Q: The target is a hemerythrin-like metal-binding domain protein from Burkholderiales.

Target sequence: MAANSEENFTWSDRFLIGHEAMDATHREFVDIVGAMLSAPDRELGRLLDTFADHAERHFEEERKSMLATDFPAAQCHIDEHSAVLASVHEVRALMAAGGNEATCRALARELSRWFSGHADYMDASLAQWLVKKRTGGIPVVLRRSKSPDAPVEPAQH

Starting minibinder sequence: MLKNLLKRLMKFWKSASKFLEFLKEEDDEDEDDDDDVVEKLLRYLAEFFEFLVKIFILMLKDLQ

A: All structures here, and all gains or losses in binding, are computed rather than measured.

Q: The first trial makes the binder replacements Arg8Asp, Phe22Lys and Ile55Leu. Arg8 touches target Ala86 and forms a salt bridge with Glu90, Phe22 meets target Pro72, and Ile55 lies against target Ala106, Leu107 and Glu110. How does the variant's affinity compare with the start?

A: It is predicted to fall short, with no reliable placement on the target. Aspartate might repel target Glu90, but no single replacement can be blamed.

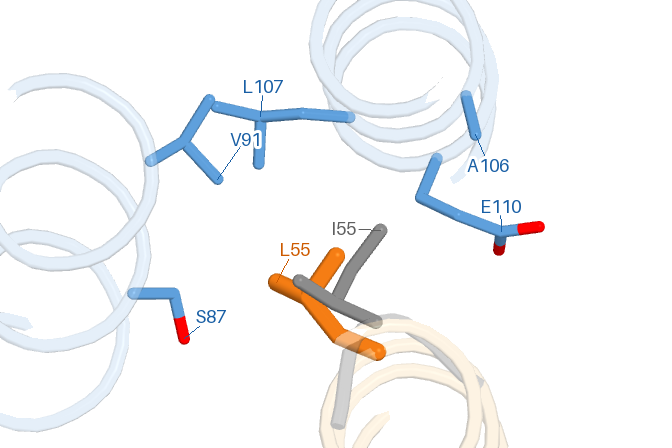
Binder Ile55Leu, old side chain gray and new orange, is shown with target residues including Ala106, Leu107 and Glu110 in blue. Each close-up shows one of several predicted models, with close polar atoms joined by dashes; a bond that most other predictions lack is treated as absent in the text.

Q: On binder helix 2, Leu52 touches target Ala83, Met59 touches target Glu90, Val91 and Leu94, and Leu63 also meets that leucine. What's the verdict on Leu52His, Met59Leu and Leu63Phe?

A: Unfavorable: weaker predicted binding. The complex is too uncertain to assign contacts, though a polar ring and two reshaped side chains may fit this largely hydrophobic surface poorly.

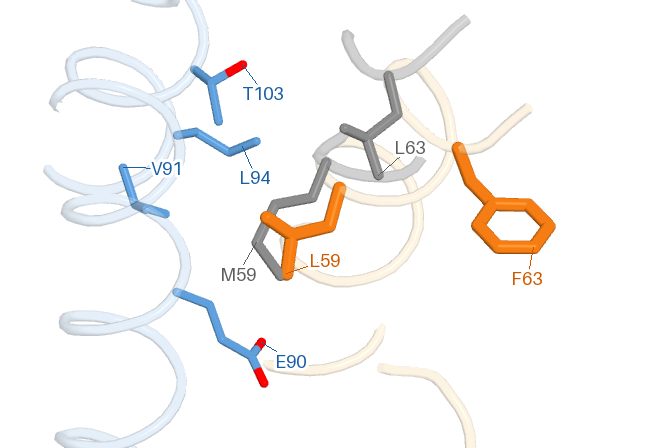
Binder Met59Leu and Leu63Phe appear with target Glu90, Val91, Leu94 and Thr103.

Q: On the same helix, Leu41 grazes target Met122, Leu58 grazes target Thr103 and Ala106, and Asp62 touches target Asn100 and hydrogen-bonds to Thr103. Are Leu41Gly, Leu58Arg and Asp62Glu tolerated without loss of affinity?

A: Yes, predicted affinity is about unchanged, so they are not kept. Arg58 lies against target Ala102, Thr103 and Ala106, but near the like charge of target Arg109. Glu62 retains only target Asn100, and Gly41 brushes target Tyr121. Gains and losses may cancel.

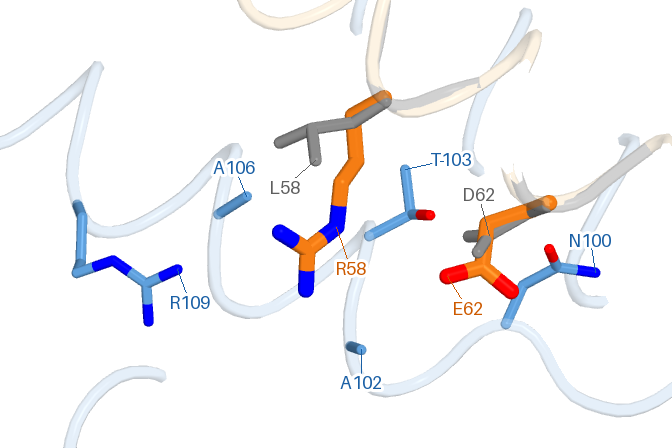
Binder Leu58Arg and Asp62Glu appear with target Asn100, Ala102, Thr103, Ala106 and Arg109.

Q: Suppose Glu47Asn were present, at a helix 2 position with no lasting target contact. Would the binder be poorer?

A: No, it is expected to be about as good. Asparagine makes no lasting contact either, which probably explains why the charge matters little. The starting design stays.

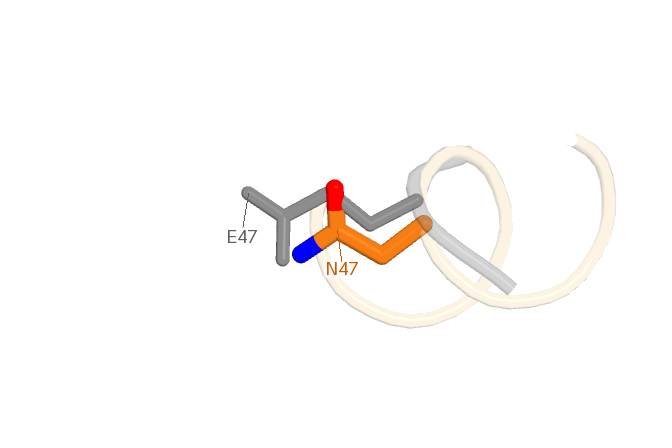
Binder Glu47Asn is shown with the old binder laid onto the new pose and no target residue close enough to draw.

Q: Lys11 on binder helix 1 rests against target Asp79. How does Lys11Arg compare with the best design so far?

A: Its predicted affinity matches closely, and it is not adopted. Arginine touches the same aspartate, so one long, positive side chain seems to stand in for another.

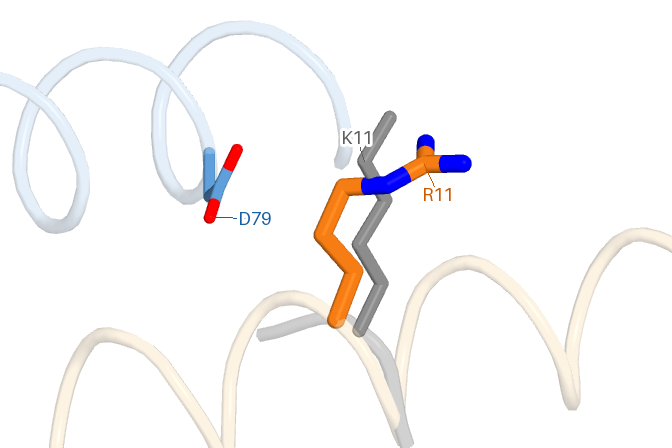
Binder Lys11Arg is shown beside target Asp79.

Q: Binder Ser15 touches target Gln75 and Cys76 and hydrogen-bonds to Asp79. Binder Phe19 meets target Ala73 and Cys76, while Phe48 on helix 2 contacts target Glu80, Ala83, Val84 and Trp114. What's the verdict on Ser15Phe, Phe19Trp and Phe48His?

A: Unfavorable: much weaker predicted binding, with no trustworthy bound structure. Phenylalanine cannot supply serine's hydrogen bond, and two enlarged side chains could crowd helix 1 against the target, but the three effects cannot be separated.

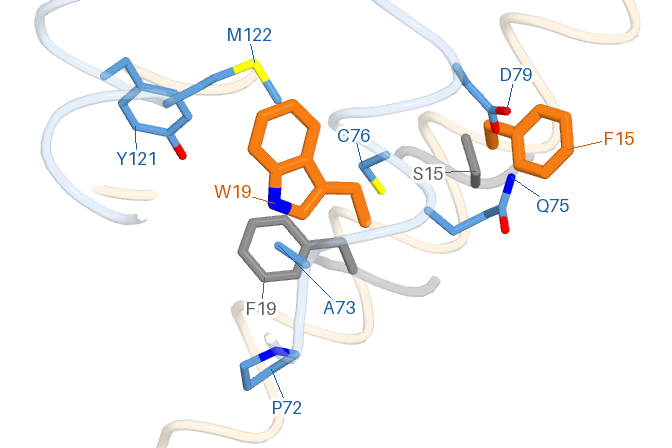
Binder Ser15Phe and Phe19Trp appear with target residues including Ala73, Gln75, Cys76 and Asp79.

Q: Take those same two phenylalanines, plus Lys40 on helix 2, which touches target Tyr121. Are Phe19Tyr, Lys40Asn and Phe48Ala tolerated?

A: Yes, and predicted affinity even improves greatly, making this the best design so far. Tyr19 touches target Pro72 and Ala73, Asn40 keeps target Tyr121, and Ala48 only brushes target Glu80 and Trp114.

Contacts along helix 1 also shift. Binder Leu5 gains target Ala86 and Ser87, binder Arg8 trades target Ala86 and Glu90 for a hydrogen bond to Ser82, and binder Phe22 leaves target Pro72. Removing the ring at 48 may let the helices settle differently, though credit belongs to the whole trio.

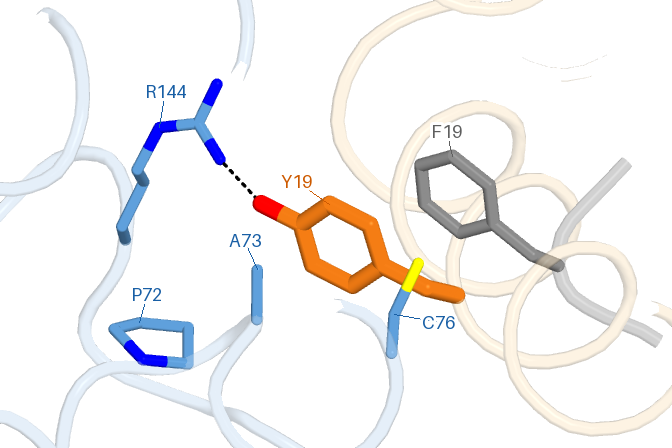
Binder Phe19Tyr appears with target Pro72, Ala73, Cys76 and Arg144.

Q: With those three carried forward, binder Phe12 on helix 1 lies against target Asp79 and Glu80. Would Phe12Ile make a poorer binder?

A: Yes, a poorer one by prediction. Isoleucine touches the same pair, but helix 1 reverts toward its starting contacts: Leu5 disengages, and Arg8 leaves target Ser82 for Ala86 and Glu90. The broad ring may support the newer arrangement better than a shorter, branched side chain.

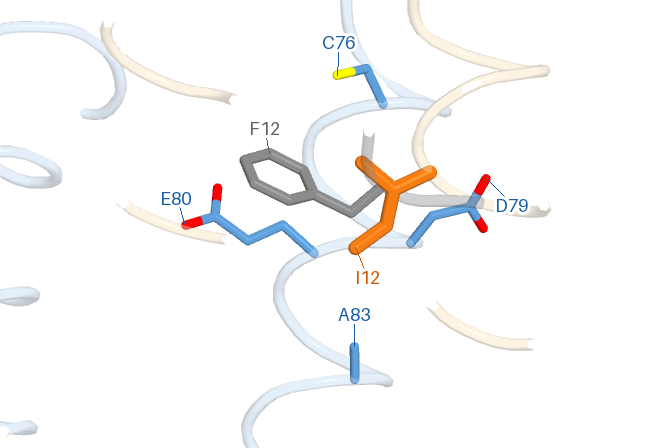
Binder Phe12Ile appears with target Cys76, Asp79, Glu80 and Ala83.

Q: Lys54 on binder helix 2 forms a salt bridge with target Glu110. How does Lys54Arg compare with the best design so far?

A: It falls short in predicted affinity. Arginine touches Glu110 without the salt bridge and sits near target Arg113, while helix 1 reverts again. Lysine probably places its charge better.

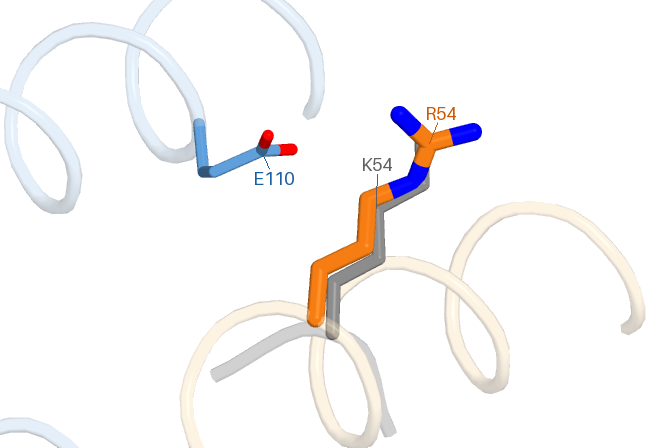
Binder Lys54Arg is shown beside target Glu110.

Q: Binder Leu52 now rests against target Ala83 and Val84. What's the verdict on Leu52His alone?

A: Unfavorable: far weaker computed binding. Histidine reaches both residues, but binder Leu5 and Arg8 revert. Burying a polar ring against these nonpolar side chains is likely costly.

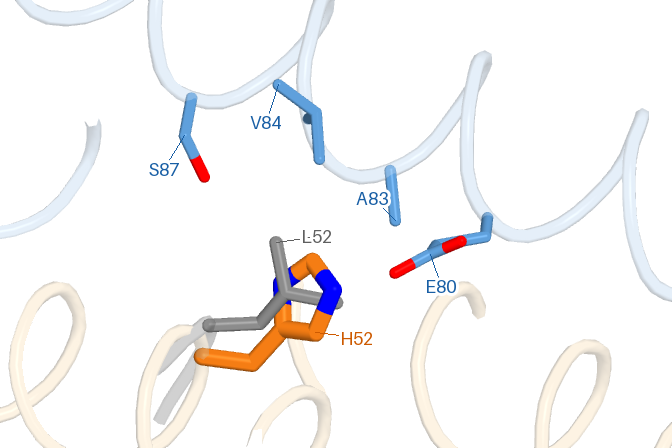
Binder Leu52His appears with target Glu80, Ala83, Val84 and Ser87.

Q: Is Leu52Met tolerated at that same site?

A: No, much of the predicted affinity is lost. Methionine keeps target Ala83 but loses Val84, and binder Leu5 and Arg8 lose their newer contacts. Since methionine is also hydrophobic, the two results suggest that leucine's branched shape matters.

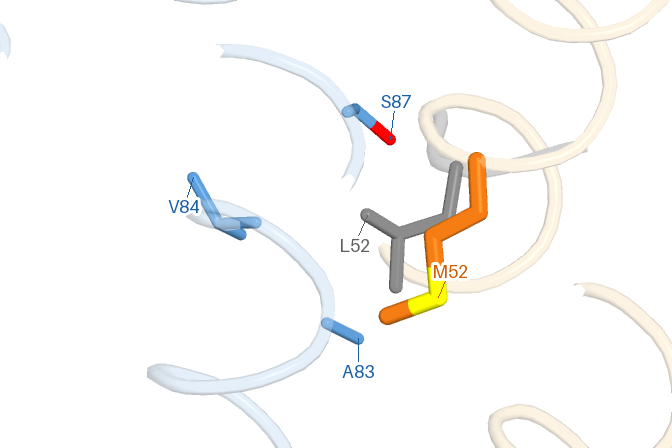
Binder Leu52Met appears with target Ala83, Val84 and Ser87.

Q: Binder Lys11 now has a salt bridge with target Asp79. Suppose Lys11Ala were present. Would binding suffer?

A: No, it is modelled as about equally good, and lysine stays. Alanine only skims Asp79, so the salt bridge seems to add little, perhaps because water competes for both charges.

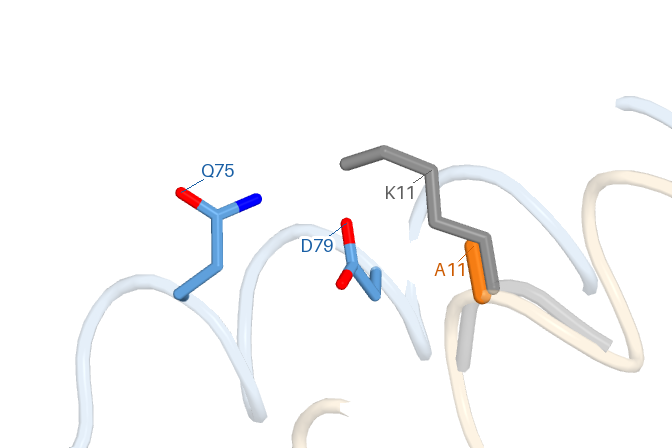
Binder Lys11Ala appears with target Gln75 and Asp79.

Q: Tyr44 on binder helix 2 hydrogen-bonds to target Glu80, Trp114 and His118, and also touches Gly117, Tyr121 and Met122. How does Tyr44Arg compare?

A: It is predicted to bind less well than the best design so far. Arginine keeps only target Gly117 and Tyr121, the hydrogen bonds disappear, and helix 1 reverts. This site seems to suit a flat ring with a polar tip.

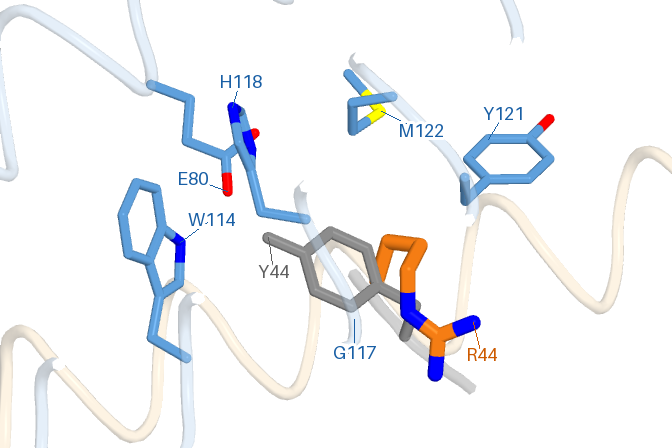
Binder Tyr44Arg appears with target Glu80, Trp114, Gly117, His118, Tyr121 and Met122.

Q: Phe22 on binder helix 1 no longer has a consistent target contact. What's the verdict on Phe22Leu?

A: Indifferent: no real change in predicted binding, so it is not kept. Leucine finds no regular partner either, suggesting a peripheral position.

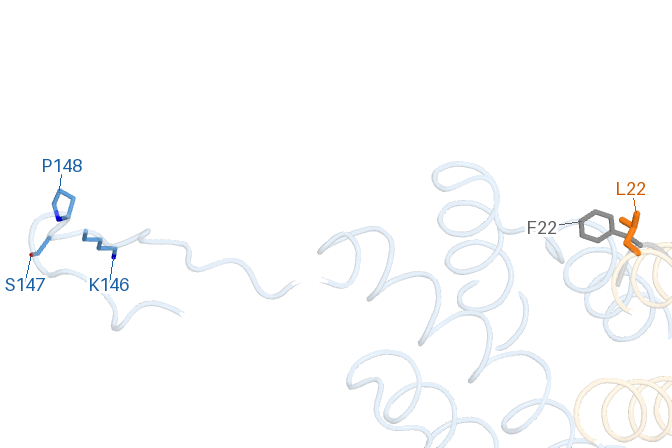
Binder Phe22Leu appears with target Lys146, Ser147 and Pro148.

Q: Binder Asp62, near the end of helix 2, now touches target Leu94 and hydrogen-bonds to Thr103. Is Asp62Ala tolerated?

A: Yes, and predicted affinity improves, so it joins the best design so far. Alanine lightly touches target Leu94, Asn100 and Thr103, while binder Leu63 regains contact with target Leu94. Removing a charge beside this hydrophobic spot may outweigh the lost hydrogen bond.

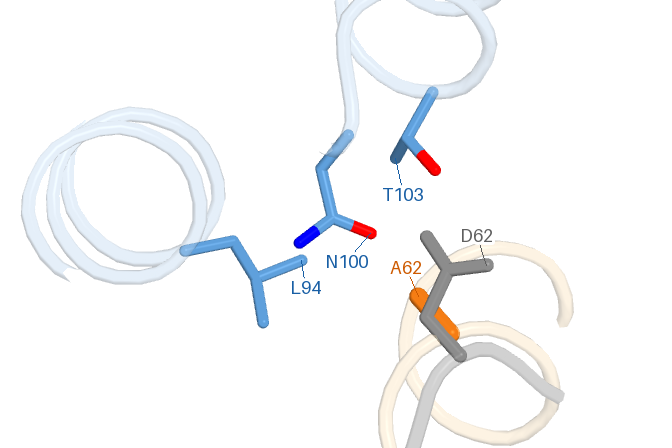
Binder Asp62Ala appears with target Leu94, Asn100 and Thr103.

Q: In that binder, Lys11 pairs with target Asp79, Phe22 grazes target Pro72, and Tyr44 still fills its site, hydrogen-bonding to target Glu80 and Trp114. Would Lys11Arg, Phe22Tyr and Tyr44Ala make it poorer?

A: Yes, poorer by prediction. Arg11 touches target Asp79 without a salt bridge, Tyr22 rests on target Pro72, and Ala44 keeps only target Tyr121 and Met122. Helix 1 reverts too. Given the earlier single replacements, losing Tyr44 is the likeliest cause, though this trial does not isolate it.

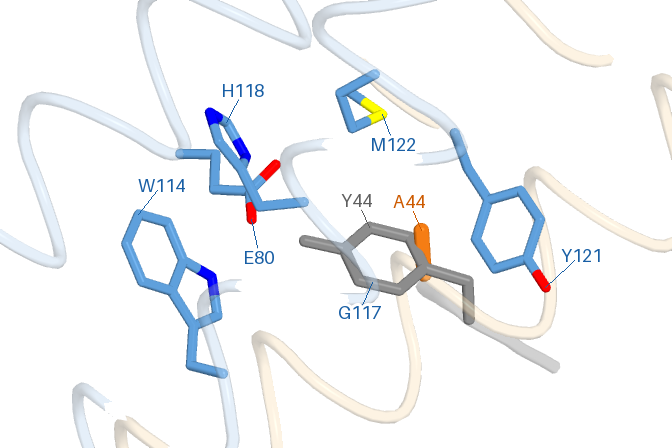
Binder Tyr44Ala appears with target Glu80, Trp114, Gly117, His118, Tyr121 and Met122.

Q: Which design is best overall?

A: The one carrying Phe19Tyr, Lys40Asn, Phe48Ala and Asp62Ala. Its interface is confidently modelled, and it is predicted to bind far better than the start.

Final sequence: MLKNLLKRLMKFWKSASKYLEFLKEEDDEDEDDDDDVVENLLRYLAEAFEFLVKIFILMLKALQ

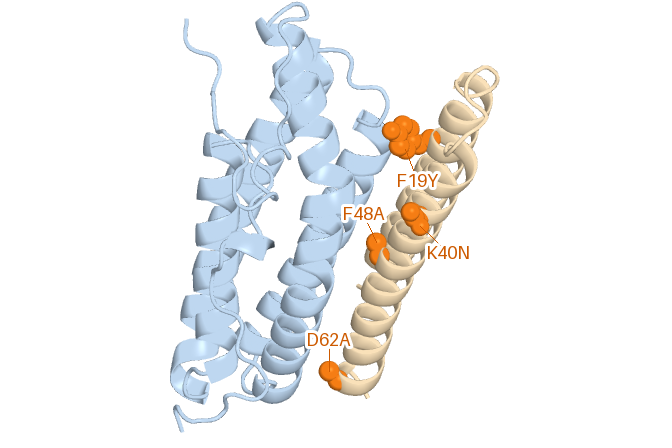
The final complex has the target in pale blue, the binder in pale orange and the replaced side chains as orange spheres.

Q: What does this target want from a binder?

A: On binder helix 2, the predictions favor Tyr44 hydrogen-bonding to target Glu80 and Trp114, branched Leu52 against target Ala83 and Val84, and Lys54 beside target Glu110. Binder Phe51, Ile55 and Met59 extend the hydrophobic face, though none is tested alone. On helix 1, they favor aromatic Phe12 and the arrangement that puts Leu5 on target Ala86 and Ser87, and Arg8 at target Ser82.

They also favor small, uncharged Ala62 in the binder and, as a set, Tyr19, Asn40 and Ala48. Binder positions 11, 22 and 47 look permissive. The predictions argue against histidine or methionine at 52, arginine at 54, losing the ring at 12 or 44, and combining bulkier residues at 15 and 19 with histidine at 48.